# An antibody Fv against 4a-hydroxytetrahydrobiopterin dehydratase

The target is 4a-hydroxytetrahydrobiopterin dehydratase from Pseudomonadota. Its site spans several strands, their adjoining loops and one side of a helix.

Target sequence: MAIEKLNQIEVDGWECRKLPPQLTRRFDFGSYSQTRSFLDDLADLSEAIGNYPNLHFAKEFVTVTISAADDGPLQESEVEFATQVNDLAAKYS

Starting Fv: VH: EVQLVQSGAEVKKPGESLKISCKGSGYTDTFYGFGWVRQMPGKGLEWMGIILIEIDFIRYSPSFQGQVTISADKSITTAYLQWSSLKASDTAMYYCARTDEDLPFTLQYWGQGTLVTVSS VL: DIVMTQTPLSSPVTLGQPASISCRSSQSLDLLDEGNLLSWLQQRPGQPPRLLIYKASNRFSGVPDRFSGSGAGTDFTLKISRVEAEDVGVYYCMQDIQLPLTFGGGTKVEIK

Co-folded model of the target and the binder:
Amino acid sequence: MAIEKLNQIEVDGWECRKLPPQLTRRFDFGSYSQTRSFLDDLADLSEAIGNYPNLHFAKEFVTVTISAADDGPLQESEVEFATQVNDLAAKYS
Amino acid sequence: EVQLVQSGAEVKKPGESLKISCKGSGYTDTFYGFGWVRQMPGKGLEWMGIILIEIDFIRYSPSFQGQVTISADKSITTAYLQWSSLKASDTAMYYCARTDEDLPFTLQYWGQGTLVTVSS
Amino acid sequence: DIVMTQTPLSSPVTLGQPASISCRSSQSLDLLDEGNLLSWLQQRPGQPPRLLIYKASNRFSGVPDRFSGSGAGTDFTLKISRVEAEDVGVYYCMQDIQLPLTFGGGTKVEIK
Repeated sequence: MAIEKLNQIEVDGWECRKLPPQLTRRFDFGSYSQTRSFLDDLADLSEAIGNYPNLHFAKEFVTVTISAADDGPLQESEVEFATQVNDLAAKYS
Repeated sequence: EVQLVQSGAEVKKPGESLKISCKGSGYTDTFYGFGWVRQMPGKGLEWMGIILIEIDFIRYSPSFQGQVTISADKSITTAYLQWSSLKASDTAMYYCARTDEDLPFTLQYWGQGTLVTVSS
Repeated sequence: DIVMTQTPLSSPVTLGQPASISCRSSQSLDLLDEGNLLSWLQQRPGQPPRLLIYKASNRFSGVPDRFSGSGAGTDFTLKISRVEAEDVGVYYCMQDIQLPLTFGGGTKVEIK
């Protein structure tokens, strides 16, 4: 079942939500400059993959929310995307 | 105090271009945004898009993507909304609203509105 | 897109009596450490909207304490403890958790 698949999904640092199925994580940065650079990197990654996450951000943080198409079940591609986002953020730690 | 002053009412014909403005004052934050909201006569509010001036971050509502252009001139703290070719269905009140660095998506301070009338 | 549903559409109220407006979102507005990103706006007749409440329960600067917001997740309420003549207008909820920002359909508060 789609709900059981969500319960089996673990990505380091990401909260897995069910209604709708989503992965969400907040990333904190030491400065506006780092936040801007991360947003730029994330835009490039999103373009390359063709997956455009929902973003909520302020001067020193970005919260990224990844969904599958049409609020369907999360697939391996979304898990891989979340992992790649972790790698992008690690550049500014 | 934060104040937003919008350009004056416009009466236009279909097919004409238009650029309206929203000038902010009384605030010097470097990380903030201007949102644009449409209100058609007798109707509710529709978010059109936002620009976060300092980082040139622009996002449109899907309903307005490709229909309007949002821009800004940081040197005079002014945001713009423009159409290349107006339609009668663009007749509406247009509000700008400002955010701040702590809540960059929350529309906090609102301009007085610009009434745009498009008719033959 | 997050769909915002307001009830009632119209709320005729006797002066001095309370009013209560409901807003429901199609998905949770709880954004972890940021709280519930739901705002309430007031639009008096012939005027621009103004912010009343942000993050579900915080009154914006200059907003009288007769206005209060509550709720979490997908269900939110705006209350006016004692309606005054100046409170006539249309009230909108707005989610500001993600773009595109979306509004409820509005609730008209009027004096009967």

All structures and outcomes here are computed predictions, unverified by measurement. Residues are numbered sequentially along each chain, without an antibody numbering scheme. Each round changes the baseline, the best design so far, and only improvements are carried forward.

## The strands and their edge

Problem 1. After light-chain S28I + L31Q, is the binder predicted to attach better than before?

Solution. No, about as before. Light-chain I28 only brushes the target, as serine does. Light-chain Q31 keeps leucine's packing on target T63 but loses H56, and hydrogen bonds to target Q22 and H56 disappear elsewhere. These losses appear tolerable.

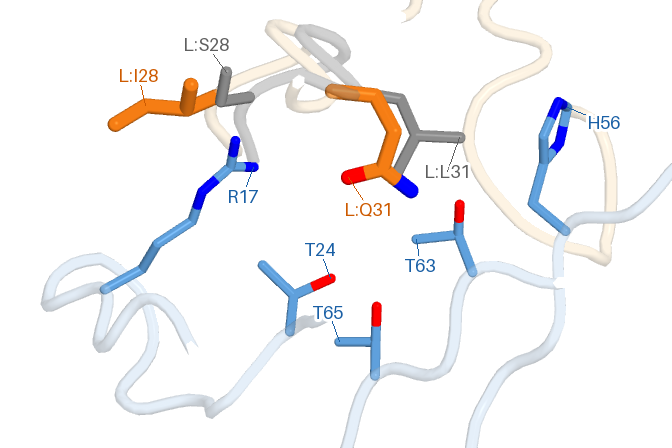
Light-chain S28I + L31Q, with old side chains in gray, new ones in orange and target R17, T24, H56, T63 and T65 in blue. Throughout, dashed lines are the polar contacts of just the one model drawn; the text counts only contacts that most of the models share.

Problem 2. Rate heavy-chain F57R + light-chain E34I as a modification to predicted binding.

Solution. Harmful, most likely. In the baseline, heavy-chain F57 rests on the target's own F57, while light-chain E34 forms a salt bridge with target R26 and touches F61. The variant cannot be placed reliably. Adding charge to an aromatic contact or removing it from an ion pair could each be costly.

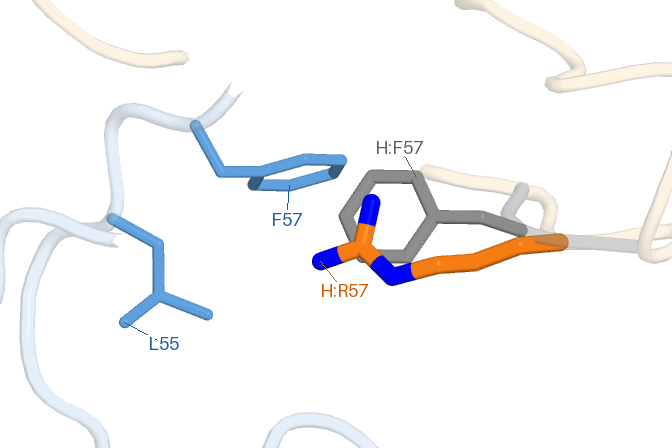
Heavy-chain F57R, laid onto the baseline pose, beside target L55 and F57.

Problem 3. Rate heavy-chain D102E + F105Y in the prediction: helps, hurts, or neutral?

Solution. Neutral. Heavy-chain F105 lies against target H56 and F57. Tyrosine keeps H56 and trades the F57 contact for a hydrogen bond to the target's L55 backbone, perhaps an even exchange. Heavy-chain D102 grazes target A58, and E102 finds no lasting partner.

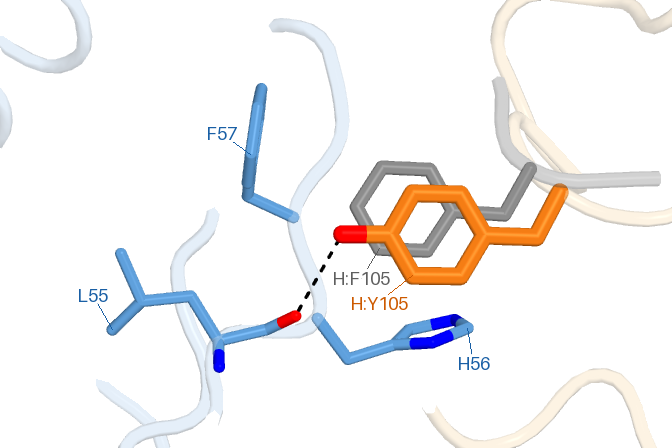
Heavy-chain F105Y with target L55, H56 and F57.

Problem 4. Is the binder expected to attach better after light-chain L31F + E34L?

Solution. No, it is expected to attach less well. A bulkier ring replaces the leucine lying on target H56 and T63, and the charge that pairs with target R26 is gone. With no dependable structure, crowding and the missing salt bridge are only possible causes.

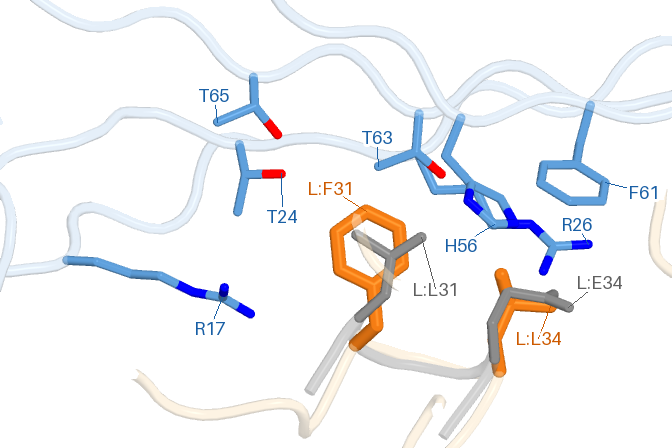
Light-chain L31F + E34L near target R26, H56, F61 and T63.

Problem 5. Rate heavy-chain F31K + light-chain I97V for its effect on modelled binding.

Solution. Neutral, most likely. Heavy-chain F31 touches target Y32, F57, A58 and K59, whereas lysine settles on nothing. The backbone hydrogen bond of light-chain position 97 moves from target H56 to N54. Heavy-chain P104 now reaches target F57, which may offset the lost ring.

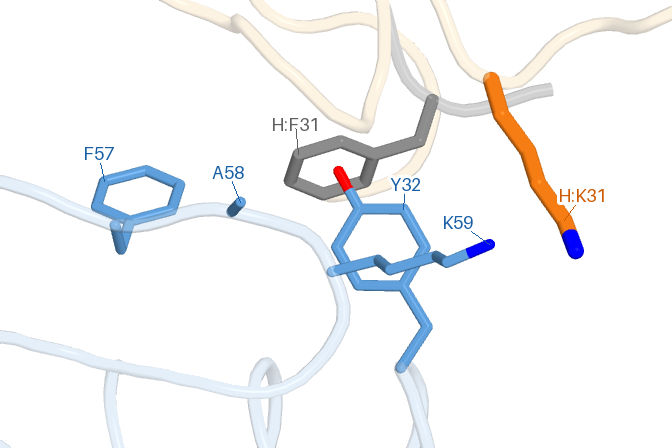
Heavy-chain F31K with target Y32, F57, A58 and K59.

Problem 6. Is heavy-chain F105N + light-chain S28R predicted to help, hurt, or be neutral?

Solution. Neutral. Heavy-chain N105 replaces ring packing with a hydrogen bond to target H56. Light-chain R28 brings a like charge near target R17, but light-chain D30 gains a salt bridge to that arginine. Gains and losses seem to balance.

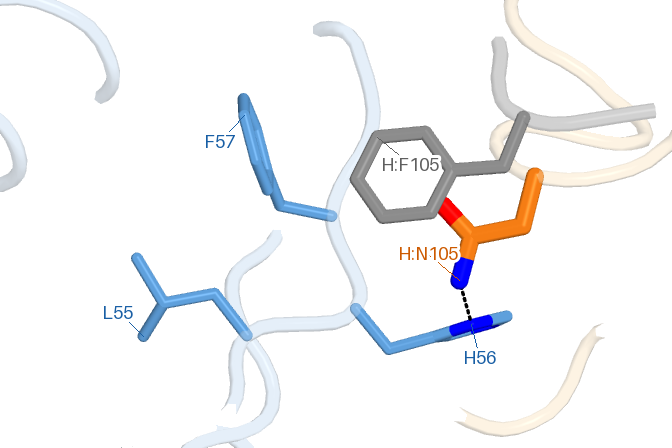
Heavy-chain F105N beside target L55, H56 and F57.

Problem 7. Could you say whether heavy-chain F31Y + F57M improves predicted attachment?

Solution. No, it stays about as before. Heavy-chain Y31 keeps target A58 and K59 but lets go of Y32 and F57. Heavy-chain M57 still covers target F57 and also reaches R36, suggesting that a flexible nonpolar side chain can stand in for the ring.

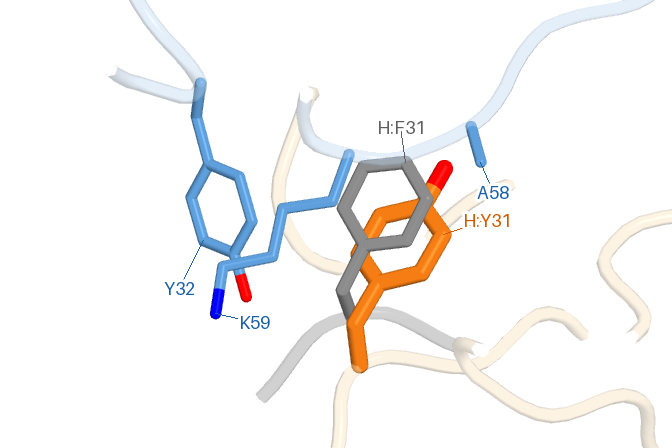
Heavy-chain F31Y near target Y32, A58 and K59, with the old binder laid onto the new pose.

## The sheet face and neighbouring loops

Problem 8. Rate light-chain L32I + D96T as a modification to predicted binding.

Solution. Beneficial, most likely, and both changes enter the baseline. Light-chain I32 keeps leucine's contact with target T24 and adds R26, while light-chain L31 gains target F61. Light-chain T96 makes the same backbone hydrogen bond to target H56 as aspartate. Isoleucine's branching may fit the sheet better, though neither change is tested alone.

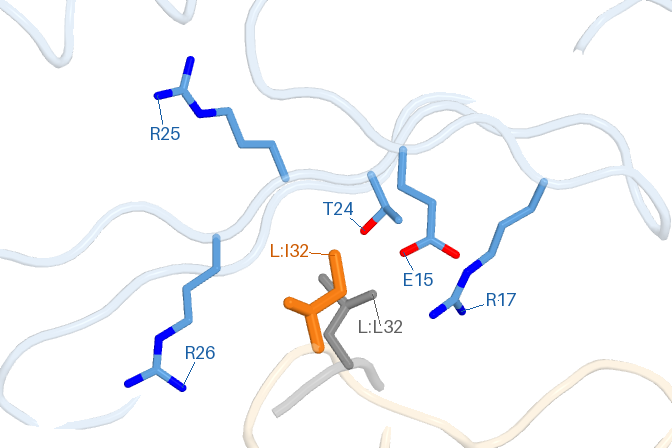
Light-chain L32I with target E15, R17, T24, R25 and R26.

Problem 9. Rate heavy-chain F105L + light-chain Q27M: helps, hurts, or neutral?

Solution. Hurts, by a large predicted margin. Leucine removes the ring lying on target H56 and F57. Methionine lacks the amide of light-chain Q27, which hydrogen-bonds to target Q22 while resting on P20. Either loss could matter, but the variant's placement is too uncertain to tell.

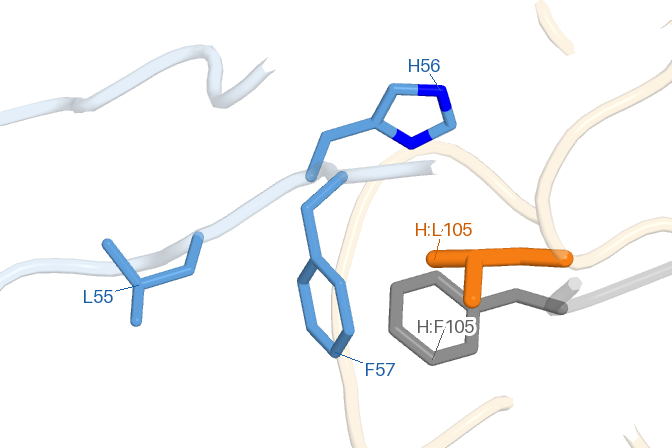
Heavy-chain F105L near target L55, H56 and F57.

Problem 10. After heavy-chain E101T + F105L, is the binder predicted to attach better?

Solution. No, far less well. Threonine cannot reproduce the salt bridge from heavy-chain E101 to target K59, and no trustworthy complex emerges. Suspicion also falls on F105L, shared with the previous round, although it has a companion change each time.

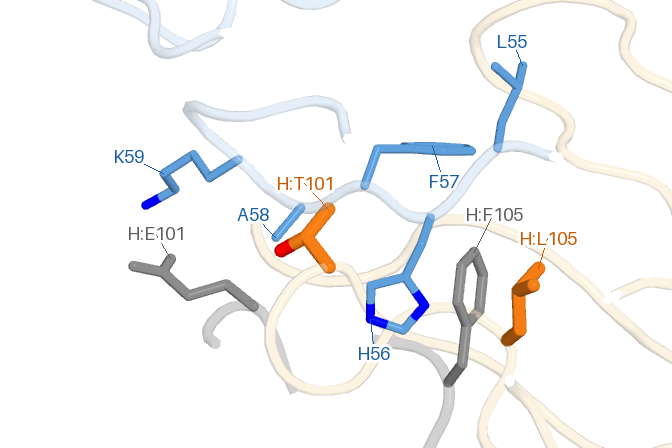
Heavy-chain E101T + F105L along target L55 to K59.

Problem 11. Rate light-chain E34L + L99I for its effect on computed binding.

Solution. Very harmful, most likely. Light-chain L34 still touches target F61 but loses the salt bridge to R26. Light-chain I99 gains a backbone hydrogen bond to target N54, while other light-chain contacts with target Q22, T24 and F61 lapse. The glutamate may help hold its whole loop against the sheet.

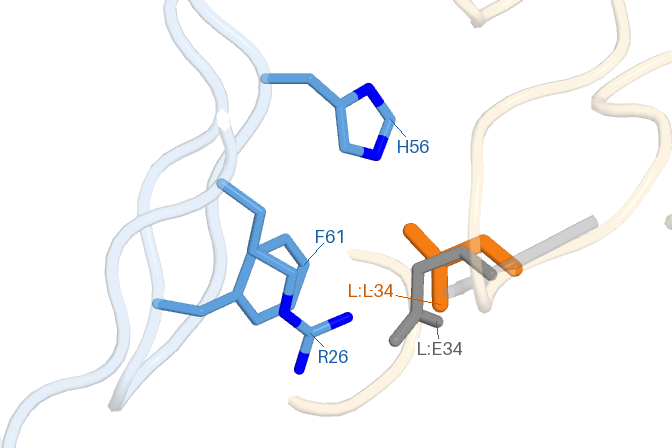
Light-chain E34L with target R26, H56 and F61.

Problem 12. Is heavy-chain E54D + light-chain E34W expected to help, hurt, or be neutral?

Solution. It hurts. Light-chain W34 spreads over target H56, F57, F61 and T63, hydrogen-bonding to T63, and heavy-chain D54 gains a hydrogen bond to target Y32. Yet the salt bridges to target R26 and K59 vanish, along with some heavy-chain packing on target F57 and A58. The added surface apparently fails to repay those losses.

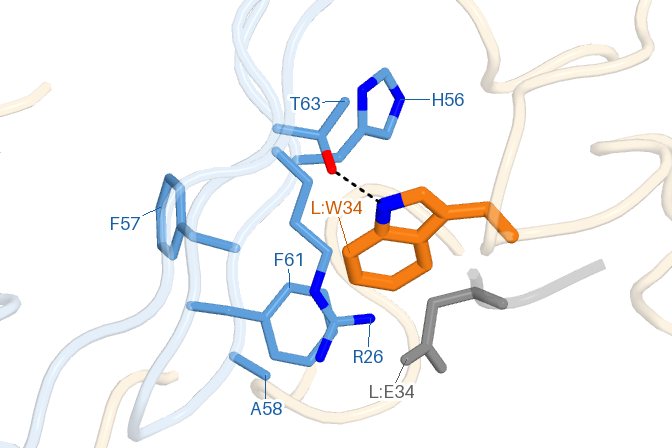
Light-chain E34W among target R26, H56, F57, F61 and T63.

## Around target F57, K59 and the helix

Problem 13. Could you say whether heavy-chain F57W + F105T improves modelled attachment?

Solution. No, it makes it much worse. Both original rings press on target F57. Tryptophan may be too large and threonine too short to preserve that arrangement, but there is no reliable geometry to check.

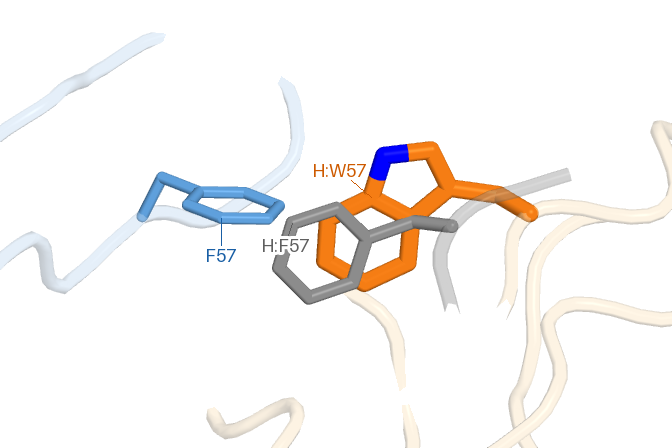
Heavy-chain F57W, laid onto the baseline pose, beside target F57.

Problem 14. Rate heavy-chain F57V + E101V as a modification to predicted binding.

Solution. Very harmful, most likely. Valine has less reach than phenylalanine toward target F57 and lacks glutamate's charge for target K59. The complex is uncertain, so either shortcoming could be responsible.

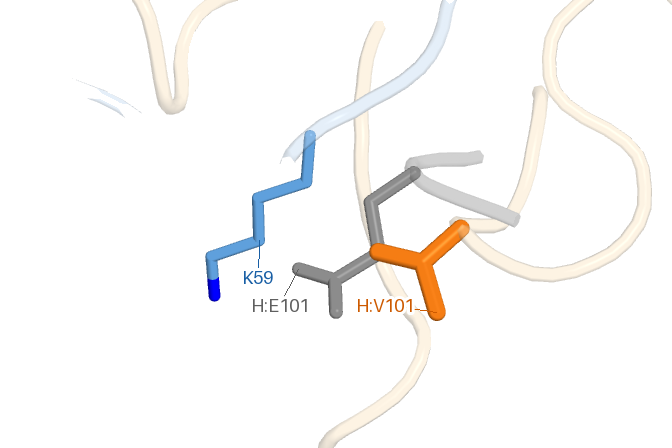
Heavy-chain E101V with target K59.

Problem 15. Rate heavy-chain F31E + F105H in the prediction: helps, hurts, or neutral?

Solution. Hurts, severely. Polar side chains replace phenylalanines that flank target F57, and the binder finds no convincing placement. Each position tolerates a polar residue in earlier rounds, so losing both together may be the trouble, but the contacts do not settle it.

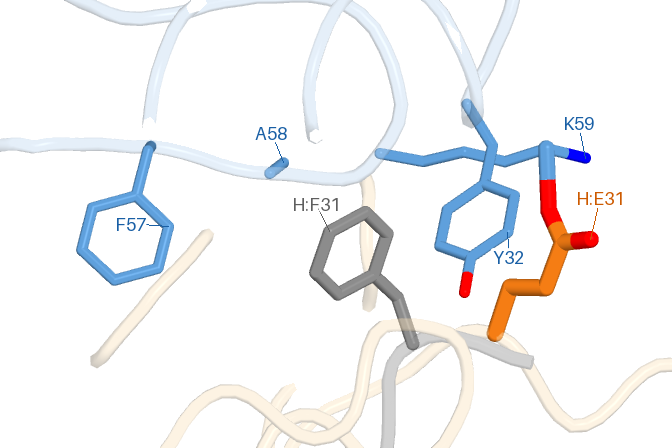
Heavy-chain F31E near target Y32, F57, A58 and K59.

Problem 16. After heavy-chain D102E + light-chain T96D, is the binder predicted to attach better?

Solution. Yes, and this becomes the baseline. Light-chain position 96 returns to aspartate with its backbone hydrogen bond to target H56 unchanged. Heavy-chain E102 gives up a glancing touch on target A58. The contacts do not explain the gain.

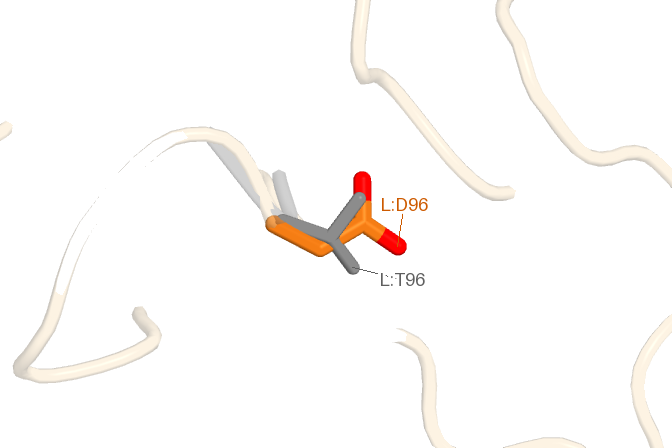
Light-chain T96D, with no target residue near enough to draw.

Problem 17. Rate heavy-chain L52F + I55W for its effect on predicted binding.

Solution. Beneficial, most likely, and both changes are kept. Heavy-chain F52 meets target F57 with a ring in place of leucine. Heavy-chain W55 retains isoleucine's contacts with target Y32, R36 and F57, extends to L39 and hydrogen-bonds to Y32. Larger aromatics plausibly fill the space between helix and strand, though the credit belongs to the pair.

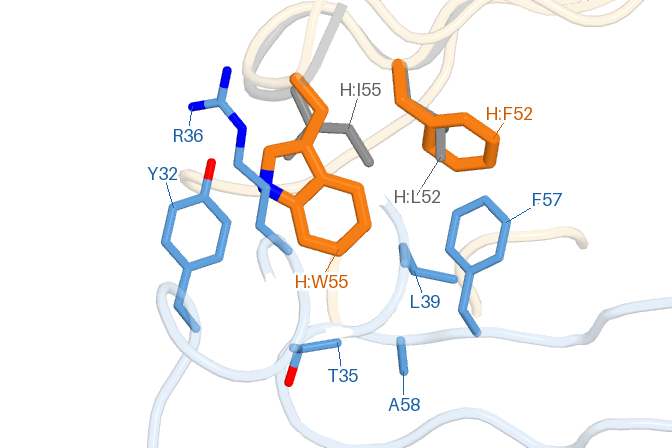
Heavy-chain L52F + I55W with target Y32, T35, R36, L39, F57 and A58.

## The whole interface

The best design comes from round 17 and carries heavy-chain L52F + I55W + D102E and light-chain L32I. It ranks far above the start, and its interface is predicted with confidence.

Final Fv: VH: EVQLVQSGAEVKKPGESLKISCKGSGYTDTFYGFGWVRQMPGKGLEWMGIIFIEWDFIRYSPSFQGQVTISADKSITTAYLQWSSLKASDTAMYYCARTDEELPFTLQYWGQGTLVTVSS VL: DIVMTQTPLSSPVTLGQPASISCRSSQSLDLIDEGNLLSWLQQRPGQPPRLLIYKASNRFSGVPDRFSGSGAGTDFTLKISRVEAEDVGVYYCMQDIQLPLTFGGGTKVEIK

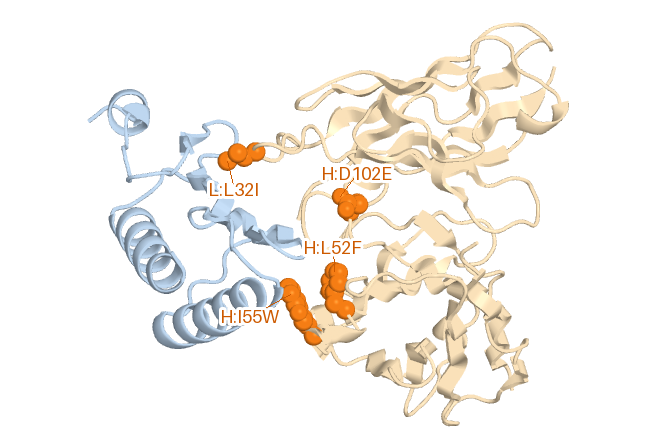
The final complex, with the target pale blue, the binder pale orange and side chains that differ from the start as orange spheres.

The predictions favor a nonpolar, largely aromatic enclosure around target F57, built from heavy-chain F31, F52, W55, F57 and F105, with the tryptophan reaching the helix. There is some latitude: heavy-chain position 31 tolerates lysine or tyrosine, position 57 methionine, and position 105 tyrosine or asparagine, both of which hydrogen-bond to the target. On the sheet, the favored design places aliphatic light-chain L31 and I32 over target H56 and T24, with the amide of light-chain Q27 at target Q22.

They also favor acidic side chains at light-chain 34 and heavy-chain 101, facing target R26 and K59. Every variant that removes either charge fares worse, even when it adds packing. Other choices to avoid are arginine, valine or tryptophan at heavy-chain 57, and leucine, threonine or histidine at heavy-chain 105. Because all changes come in pairs, these single-position preferences remain inferences.